The target was bacterial D-aminoacyl-tRNA deacylase, an enzyme that removes D-amino acids from mischarged tRNAs. Its binding site comprised a strand available for backbone pairing, a neighbouring leucine-rich surface and several surrounding loops.

Target sequence: MKCLLQRVSYAKLYIDNTLYSQIANGLLALVCFCKNDNKQNIDLMVKKIINLRIFEDSNKKFNLSLKEINGSIMLVSQFTLAADTKKGNRPSFFDAMEPQNASQLYNEMIEEFKKYNINTQTGIFGASMKIELLNDGPVTIMLEN

Starting minibinder, 75 residues: GKQLVRIELSNDPDGKGSVVMFGHGDDAFDRDDPNVVFVESAAEYDRALAEIRADPEFRVIIIVPDERVFEEISS

The two are predicted to dock like this:
Amino acid sequence: MKCLLQRVSYAKLYIDNTLYSQIANGLLALVCFCKNDNKQNIDLMVKKIINLRIFEDSNKKFNLSLKEINGSIMLVSQFTLAADTKKGNRPSFFDAMEPQNASQLYNEMIEEFKKYNINTQTGIFGASMKIELLNDGPVTIMLEN
Amino acid sequence: GKQLVRIELSNDPDGKGSVVMFGHGDDAFDRDDPNVVFVESAAEYDRALAEIRADPEFRVIIIVPDERVFEEISS
């Protein structure tokens, strides 16, 4: 699975020009589920995301994790992020998972974040969405497993 | 620093297809990446959309670095 993380001061998600969800300090996560992904991929990815030391301490050093700053995550599923790996010169890259199965894994990933007591905000799987965020840093990280 | 970023996610299989648009600089994406299209004008955006519509299996991430161009496209 692939996950694009952006460190944010805030993120606001709109559906049909109506504010649907928002977070303050934390991470926006655009997640793509690939054809062979399963719960083990989710469990490892969630654990990695919550433990990444990408937040600054009082000395401006990257020593703090999402949990340590009591930050929030906005988790957004977007299968388009992976679709073009089929047409690239990288045949080892993933096919995007079929939407019905990806929706199931998206819900499982949301629940996994909640098990760690992370304030977890979401979009709607398959909806058209607009996101406005204030990028903090910037700190942008692509994760895959 | 801090930068305002806008992202548009389109999931219209009968219309624009699935489009991801980032309204910020190119620090996260390589301009030589074949999966990414950098758009500097509304005309370039329209051409990118036409290519996506012509081939529903062809999907790219669209990066619009200029905030004024992003606002024009999104309005």

All structures and binding changes described here were computed predictions, not experimental observations.

## Mutant 1: G1A/K2S/Q3E

Binder Gly1 and Gln3 made backbone hydrogen bonds with target Gly137 and Asn135, while binder Lys2 hydrogen-bonded to target Ser9 and lay against Leu134 and Asp136. With these replacements, the target was predicted to be held more weakly. No reliable pose emerged, but serine may have been too short to keep the lysine's contacts.

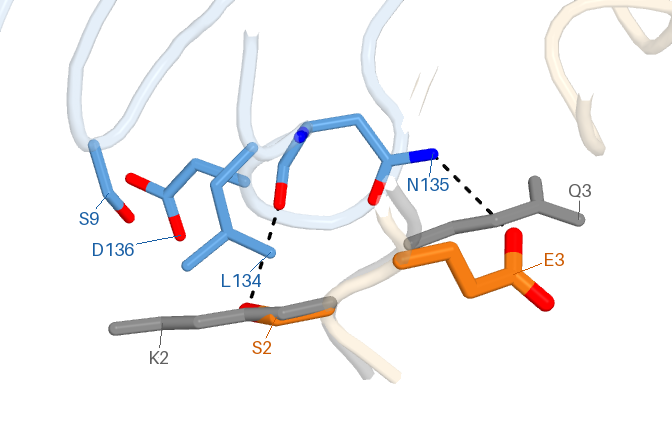
K2S/Q3E near target Ser9, Leu134, Asn135 and Asp136, with old side chains gray, new ones orange and target residues blue. Throughout, dashed lines are the polar contacts of just the one model drawn; the text follows the consensus of the predictions, so the two can differ.

## Mutant 2: A28N/E57A/F58L

Binder Ala28 touched target Thr140, whereas binder Glu57 and Phe58 had no steady partners. Predicted binding was diminished. The complex was too uncertain to show which replacement mattered.

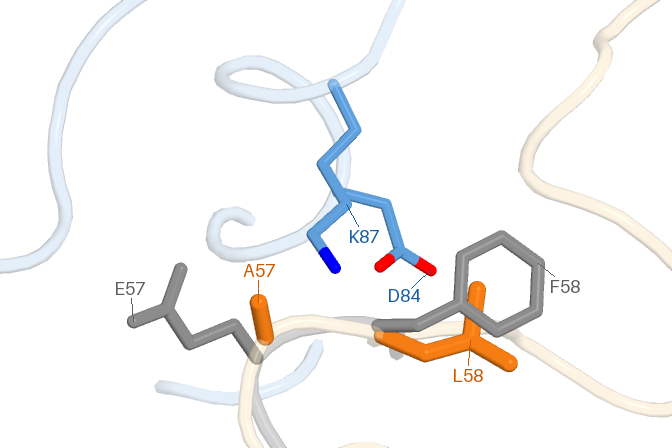
E57A/F58L overlaid on the earlier pose, near target Asp84 and Lys87.

## Mutant 3: F22L/V60N

Binder Phe22 rested on target Leu4 and Leu30; binder Val60 made no lasting contact. The mutant was expected to bind worse than the running best, still the starting design. Its placement was unresolved, though a smaller hydrophobic side chain or a polar asparagine within a strand could have been responsible.

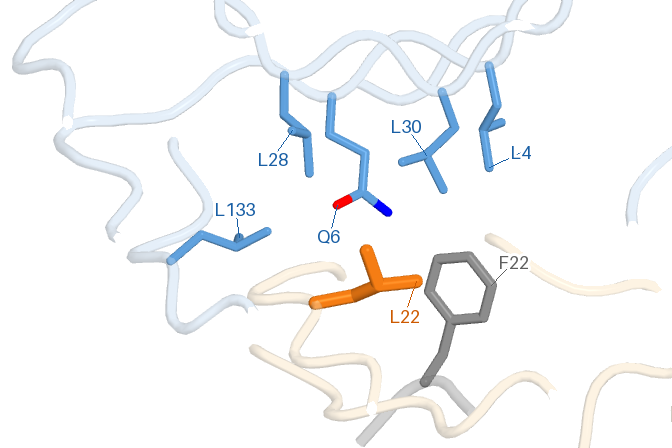
F22L overlaid on the earlier pose, near target Leu4 and Leu30.

## Mutant 4: I7V/F58W

Binder Ile7 paired its backbone with target Ile131 and leaned on Leu133, while binder Phe58 lacked a partner. The modelled hold on the target weakened, without a dependable pose. Valine, one carbon smaller, perhaps covered target Leu133 less well.

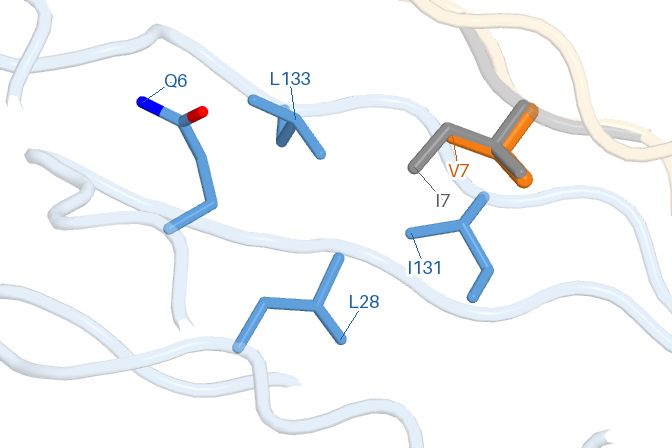
I7V near target Ile131 and Leu133.

## Mutant 5: V20S/D27F/R59N

Binder Val20 and Arg59 lay against target Gln78 and Phe79, and binder Asp27 grazed target Pro138. Computed binding declined. Lost packing was a plausible cause, but the new contacts could not be established.

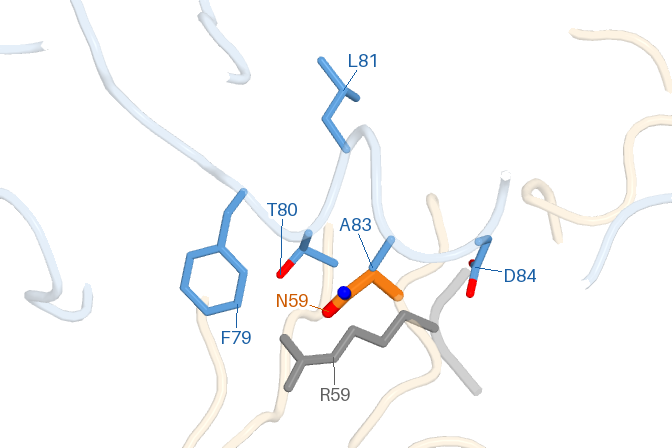
R59N overlaid on the earlier pose, near target Phe79 and Thr80.

## Mutant 6: V5K/F22I/E57L

Binder Val5 both paired with and packed against target Leu133. Binder Phe22 covered target Leu4 and Leu30, and binder Glu57 had no steady contact. Following these replacements, predicted binding fell below the running best. No clear pose formed; a charged lysine may have suited the leucine-rich surface poorly.

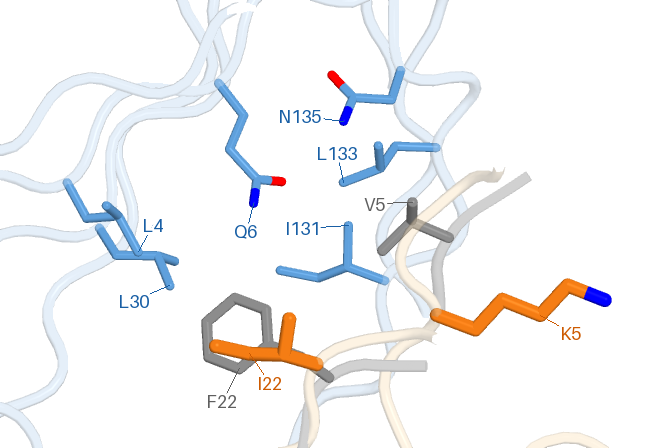
V5K/F22I overlaid on the earlier pose, near target Leu4, Leu30 and Leu133.

## Mutant 7: S10I/S18P/M21F

Binder Ser10 brushed target Ser128, binder Ser18 hydrogen-bonded to target Thr80, and Met21, on the binder's second strand, had no steady contact. The target was predicted to be held far more tightly, and this mutant became the running best.

The new Phe21 sat on target Leu4 and Leu30. Binder Ile10 and Pro18 only skimmed the target, the serine's hydrogen bond was gone, and binder Leu9 stopped packing against target Met129. An aromatic ring covering two leucines offered the likeliest explanation, although it was never tested alone.

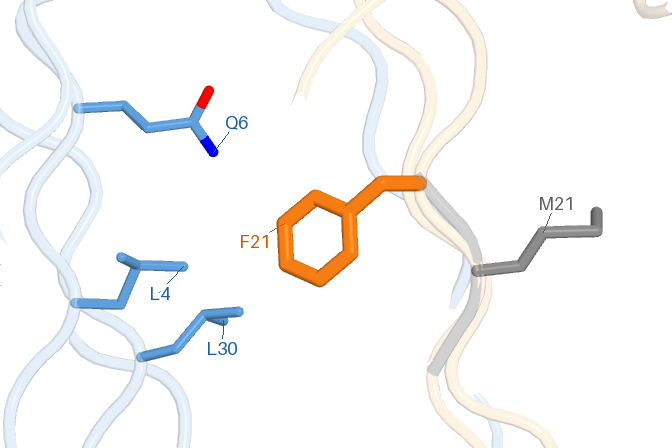
M21F near target Leu4, Gln6 and Leu30.

## Mutant 8: L9I/V19L

Binder Leu9 and Val19 both touched target Gln78, and the former also paired with the backbone of target Met129. Predicted binding was sharply diminished, with no trustworthy pose. Isoleucine branches closer to the backbone than leucine, which might have disturbed the end of the paired strand.

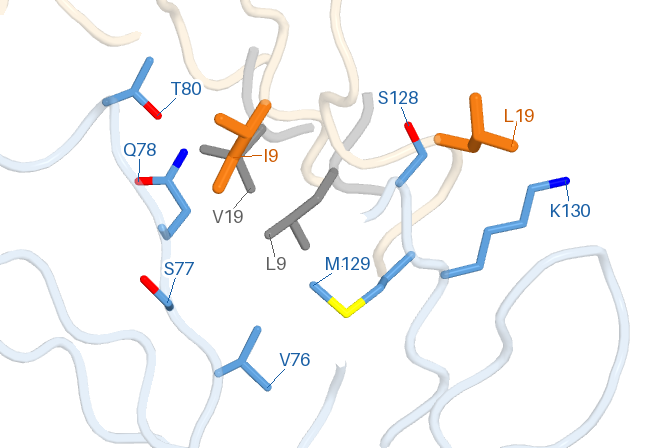
L9I/V19L overlaid on the earlier pose, near target Gln78 and Met129.

## Mutant 9: L4R/H24F

Binder Leu4 lay against target Glu132, while binder His24 touched target Pro138 and hydrogen-bonded to Thr140. The mutant was expected to bind far worse than the running best. Arginine beside a glutamate might suggest a salt bridge, but no credible structure supported one or explained the loss.

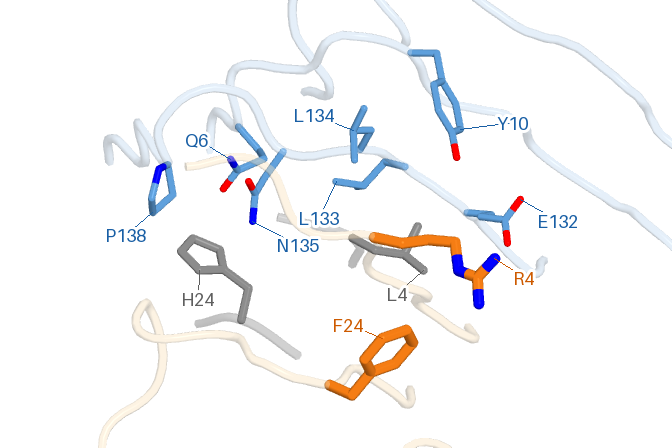
L4R/H24F near target Glu132 and Pro138.

## Mutant 10: L9I/V19L/I61T

The two replacements beside target Gln78 returned with one at binder Ile61, which lightly touched target Thr80 and Leu81. The modelled hold was far weaker and the pose uncertain. Threonine evidently did not rescue the pair.

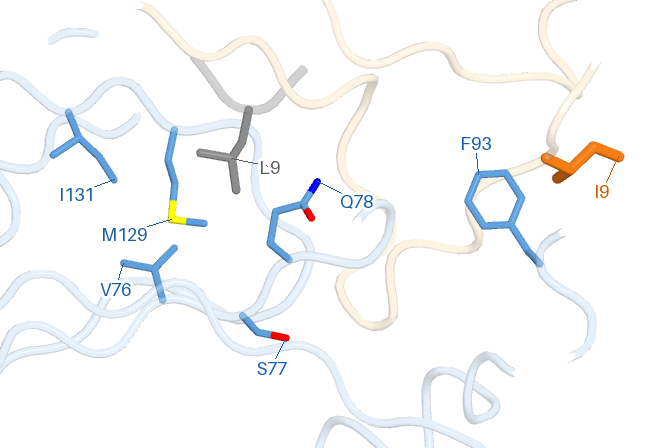
L9I overlaid on the earlier pose, near target Gln78, Phe93 and Met129.

## Mutant 11: L4R/L9I

On the binder's first strand, Leu4 and Leu9 met target Glu132 and Gln78, respectively. Computed binding dropped steeply, leaving no settled arrangement. Both replacements had appeared in earlier losses, suggesting that this strand was sensitive to side-chain shape.

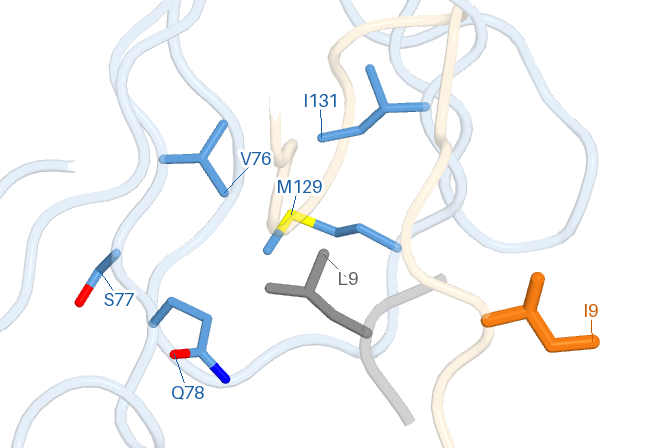
L9I overlaid on the earlier pose, near target Gln78, Met129 and Ile131.

## Mutant 12: L4V/K16H

Binder Leu4 contacted target Glu132, and Lys16, in a binder loop, lay against target Phe79. Following these replacements, predicted binding was far below the running best. The geometry stayed unclear, but the shorter side chains may have fallen short of their partners.

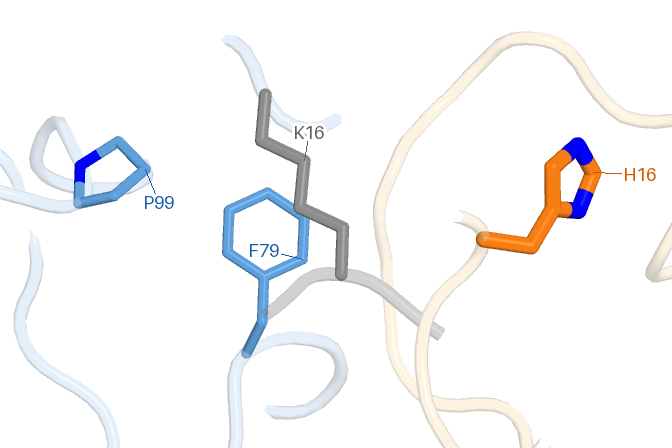
K16H overlaid on the earlier pose, near target Phe79 and Pro99.

## Mutant 13: L9I/V19L/E57N

Binder Leu9 and Val19, beside target Gln78, were replaced along with binder Glu57, which grazed target Phe93. The target was predicted to be held far more weakly, in no definite pose. Every mutant containing L9I had fared badly, casting suspicion on it without isolating it.

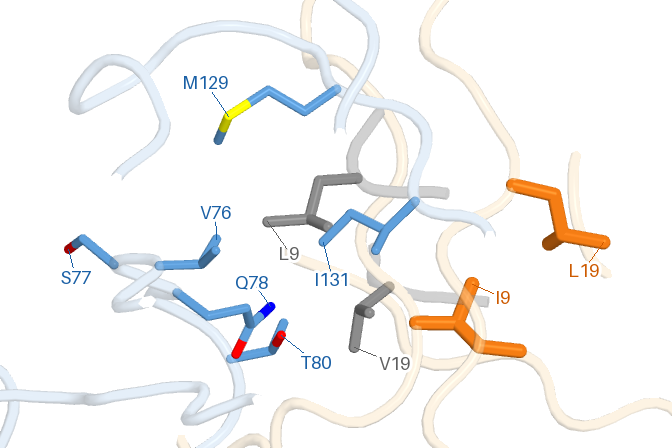
L9I/V19L overlaid on the earlier pose, near target Gln78, Thr80 and Met129.

## Mutant 14: H24F/G25D

In a binder loop, His24 packed against target Pro138 and Thr140 and hydrogen-bonded to the latter; binder Gly25 had no steady partner. Predicted binding was enhanced, and both replacements were carried forward.

Binder Phe24 kept only the packing against target Thr140, and binder Asp25 made no lasting contact. Nearby, binder Phe29 gained contact with target Leu81. The loop may have resettled so that extra hydrophobic burial outweighed the lost hydrogen bond.

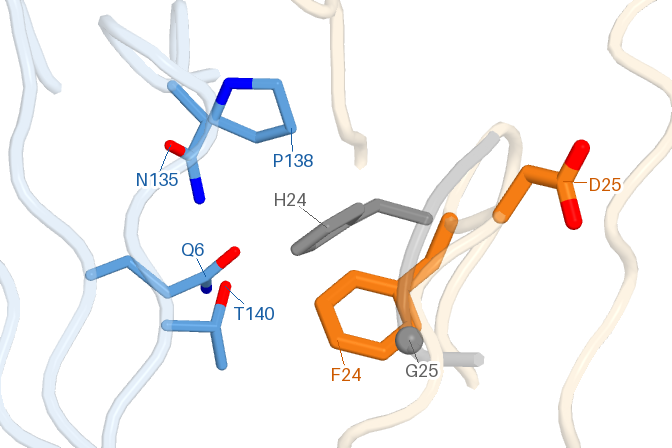
H24F/G25D near target Pro138 and Thr140.

## Mutant 15: Q3D/R6E

Binder Gln3 paired with the backbone of target Asn135, and binder Arg6 formed a salt bridge with target Glu132. The mutant was expected to bind far worse than the running best and could not be reliably placed. The charge reversal probably turned attraction into repulsion, and aspartate generally suits strands poorly.

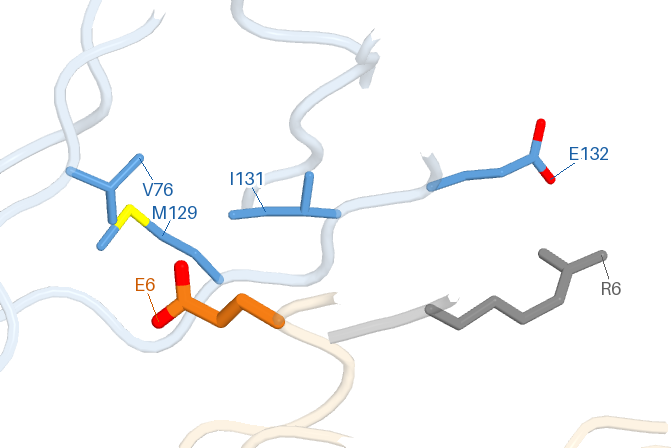
R6E overlaid on the earlier pose, near target Ile131 and Glu132.

## Mutant 16: D55E/R59T

Binder Asp55 formed a salt bridge with target Arg90, and binder Arg59 rested on target Phe93. The target was predicted to be held about equally tightly, so neither replacement was kept. Binder Glu55 preserved the bridge, while binder Thr59 touched target Phe93 and also Thr80. Retaining the main interactions probably explained the similar result.

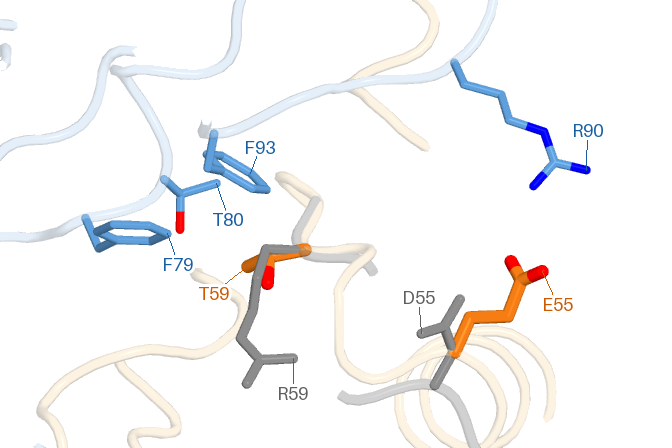
D55E/R59T near target Thr80, Arg90 and Phe93.

## Mutant 17: K2R/F58Y

Binder Lys2 hydrogen-bonded to target Ser9 and touched Leu134 and Asp136; binder Phe58 now lay on target Arg90 and Pro91. Computed binding was diminished. Tyrosine kept the ring's contacts, and arginine kept all the lysine's partners except target Asp136. That loss may have contributed, though the contacts explained little else.

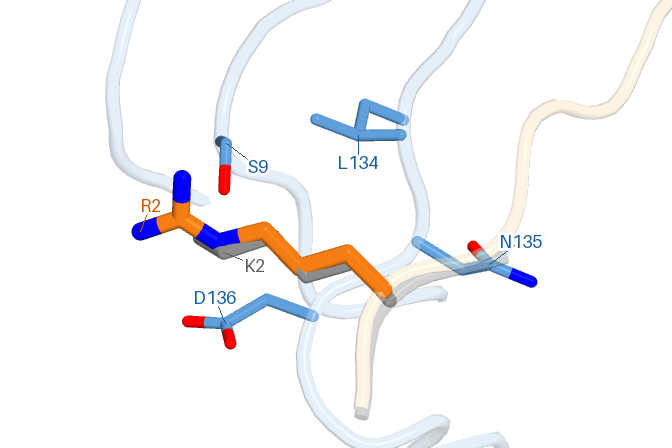
K2R near target Ser9, Leu134 and Asp136.

## Mutant 18: R6Q/I7L/E8D

Along the paired strand, binder Arg6, Ile7 and Glu8 met target Glu132, Leu133 and Lys130, respectively. Following these replacements, predicted binding was far worse than for the running best. No convincing pose remained, but neutral glutamine could not have kept the salt bridge, one plausible cause.

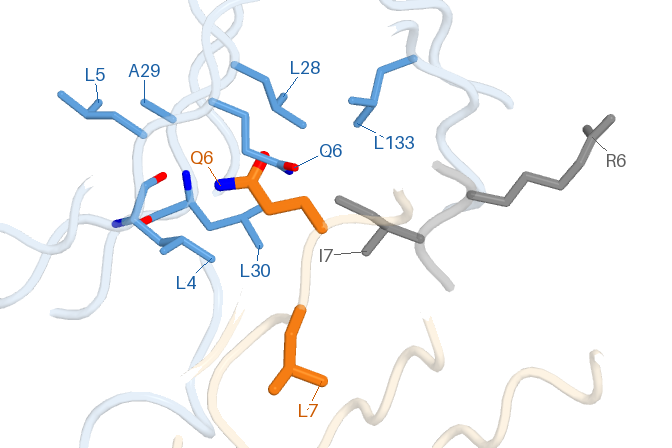
R6Q/I7L overlaid on the earlier pose, near target Leu28, Leu30 and Leu133.

## Mutant 19: V19L/F58L

Binder Val19 now touched target Thr80, and binder Phe58 covered target Arg90 and Pro91. The target was predicted to be held more tightly, and the mutant became the running best.

Binder Leu19 reached target Leu30, Gln78, Thr80 and Leu81, while binder Leu58 retained only target Pro91. Elsewhere, binder Gln3 gained target Pro138 and binder Lys16 lost target Pro99. The longer Leu19 plausibly filled the hydrophobic surface better. Both replacements had earlier appeared in losing mutants, so their value seemed to depend on the accompanying sequence.

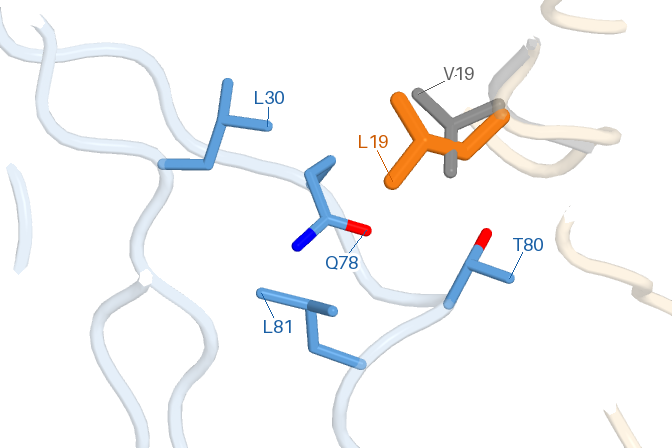
V19L near target Leu30, Gln78, Thr80 and Leu81.

## The design and its lessons

The best design was mutant 19, which carried S10I/S18P/V19L/M21F/H24F/G25D/F58L. It was predicted to bind far better than the start, with a confidently modelled interface.

Final sequence: GKQLVRIELINDPDGKGPLVFFGFDDDAFDRDDPNVVFVESAAEYDRALAEIRADPELRVIIIVPDERVFEEISS

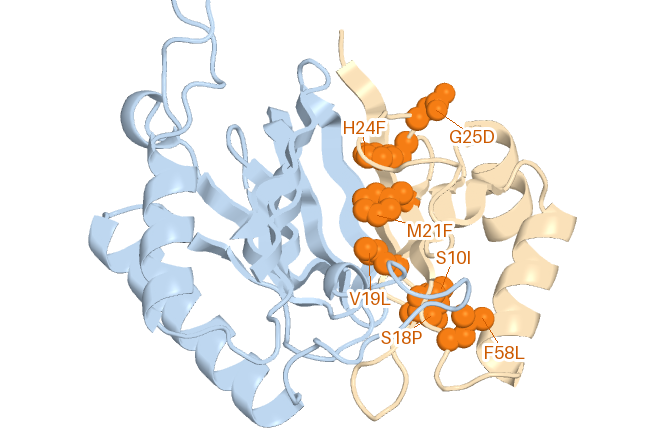
The final complex, with the target pale blue, the binder pale orange and side chains differing from the start as orange spheres.

The predictions favored a first binder strand paired with the target backbone from Met129 to Asn135, keeping binder Lys2 beside target Ser9, positive Arg6 opposite target Glu132, and hydrophobic binder Leu4, Val5, Ile7 and Leu9. Every mutant that altered this strand lost predicted binding, even with conservative replacements.

Predicted gains came with hydrophobic side chains beside that strand: binder Leu19 and Phe21 over target Leu4, Leu30 and Leu81, supported by binder Phe29, and binder Phe24 against target Thr140. Each arrived with other replacements, so individual credit remained an inference. At binder position 55, either acidic residue could bridge to target Arg90. Overall, the predictions favored covering the target's leucines more fully, while avoiding charge on that surface, smaller side chains at binder Phe22, and loss of the salt bridge to target Glu132.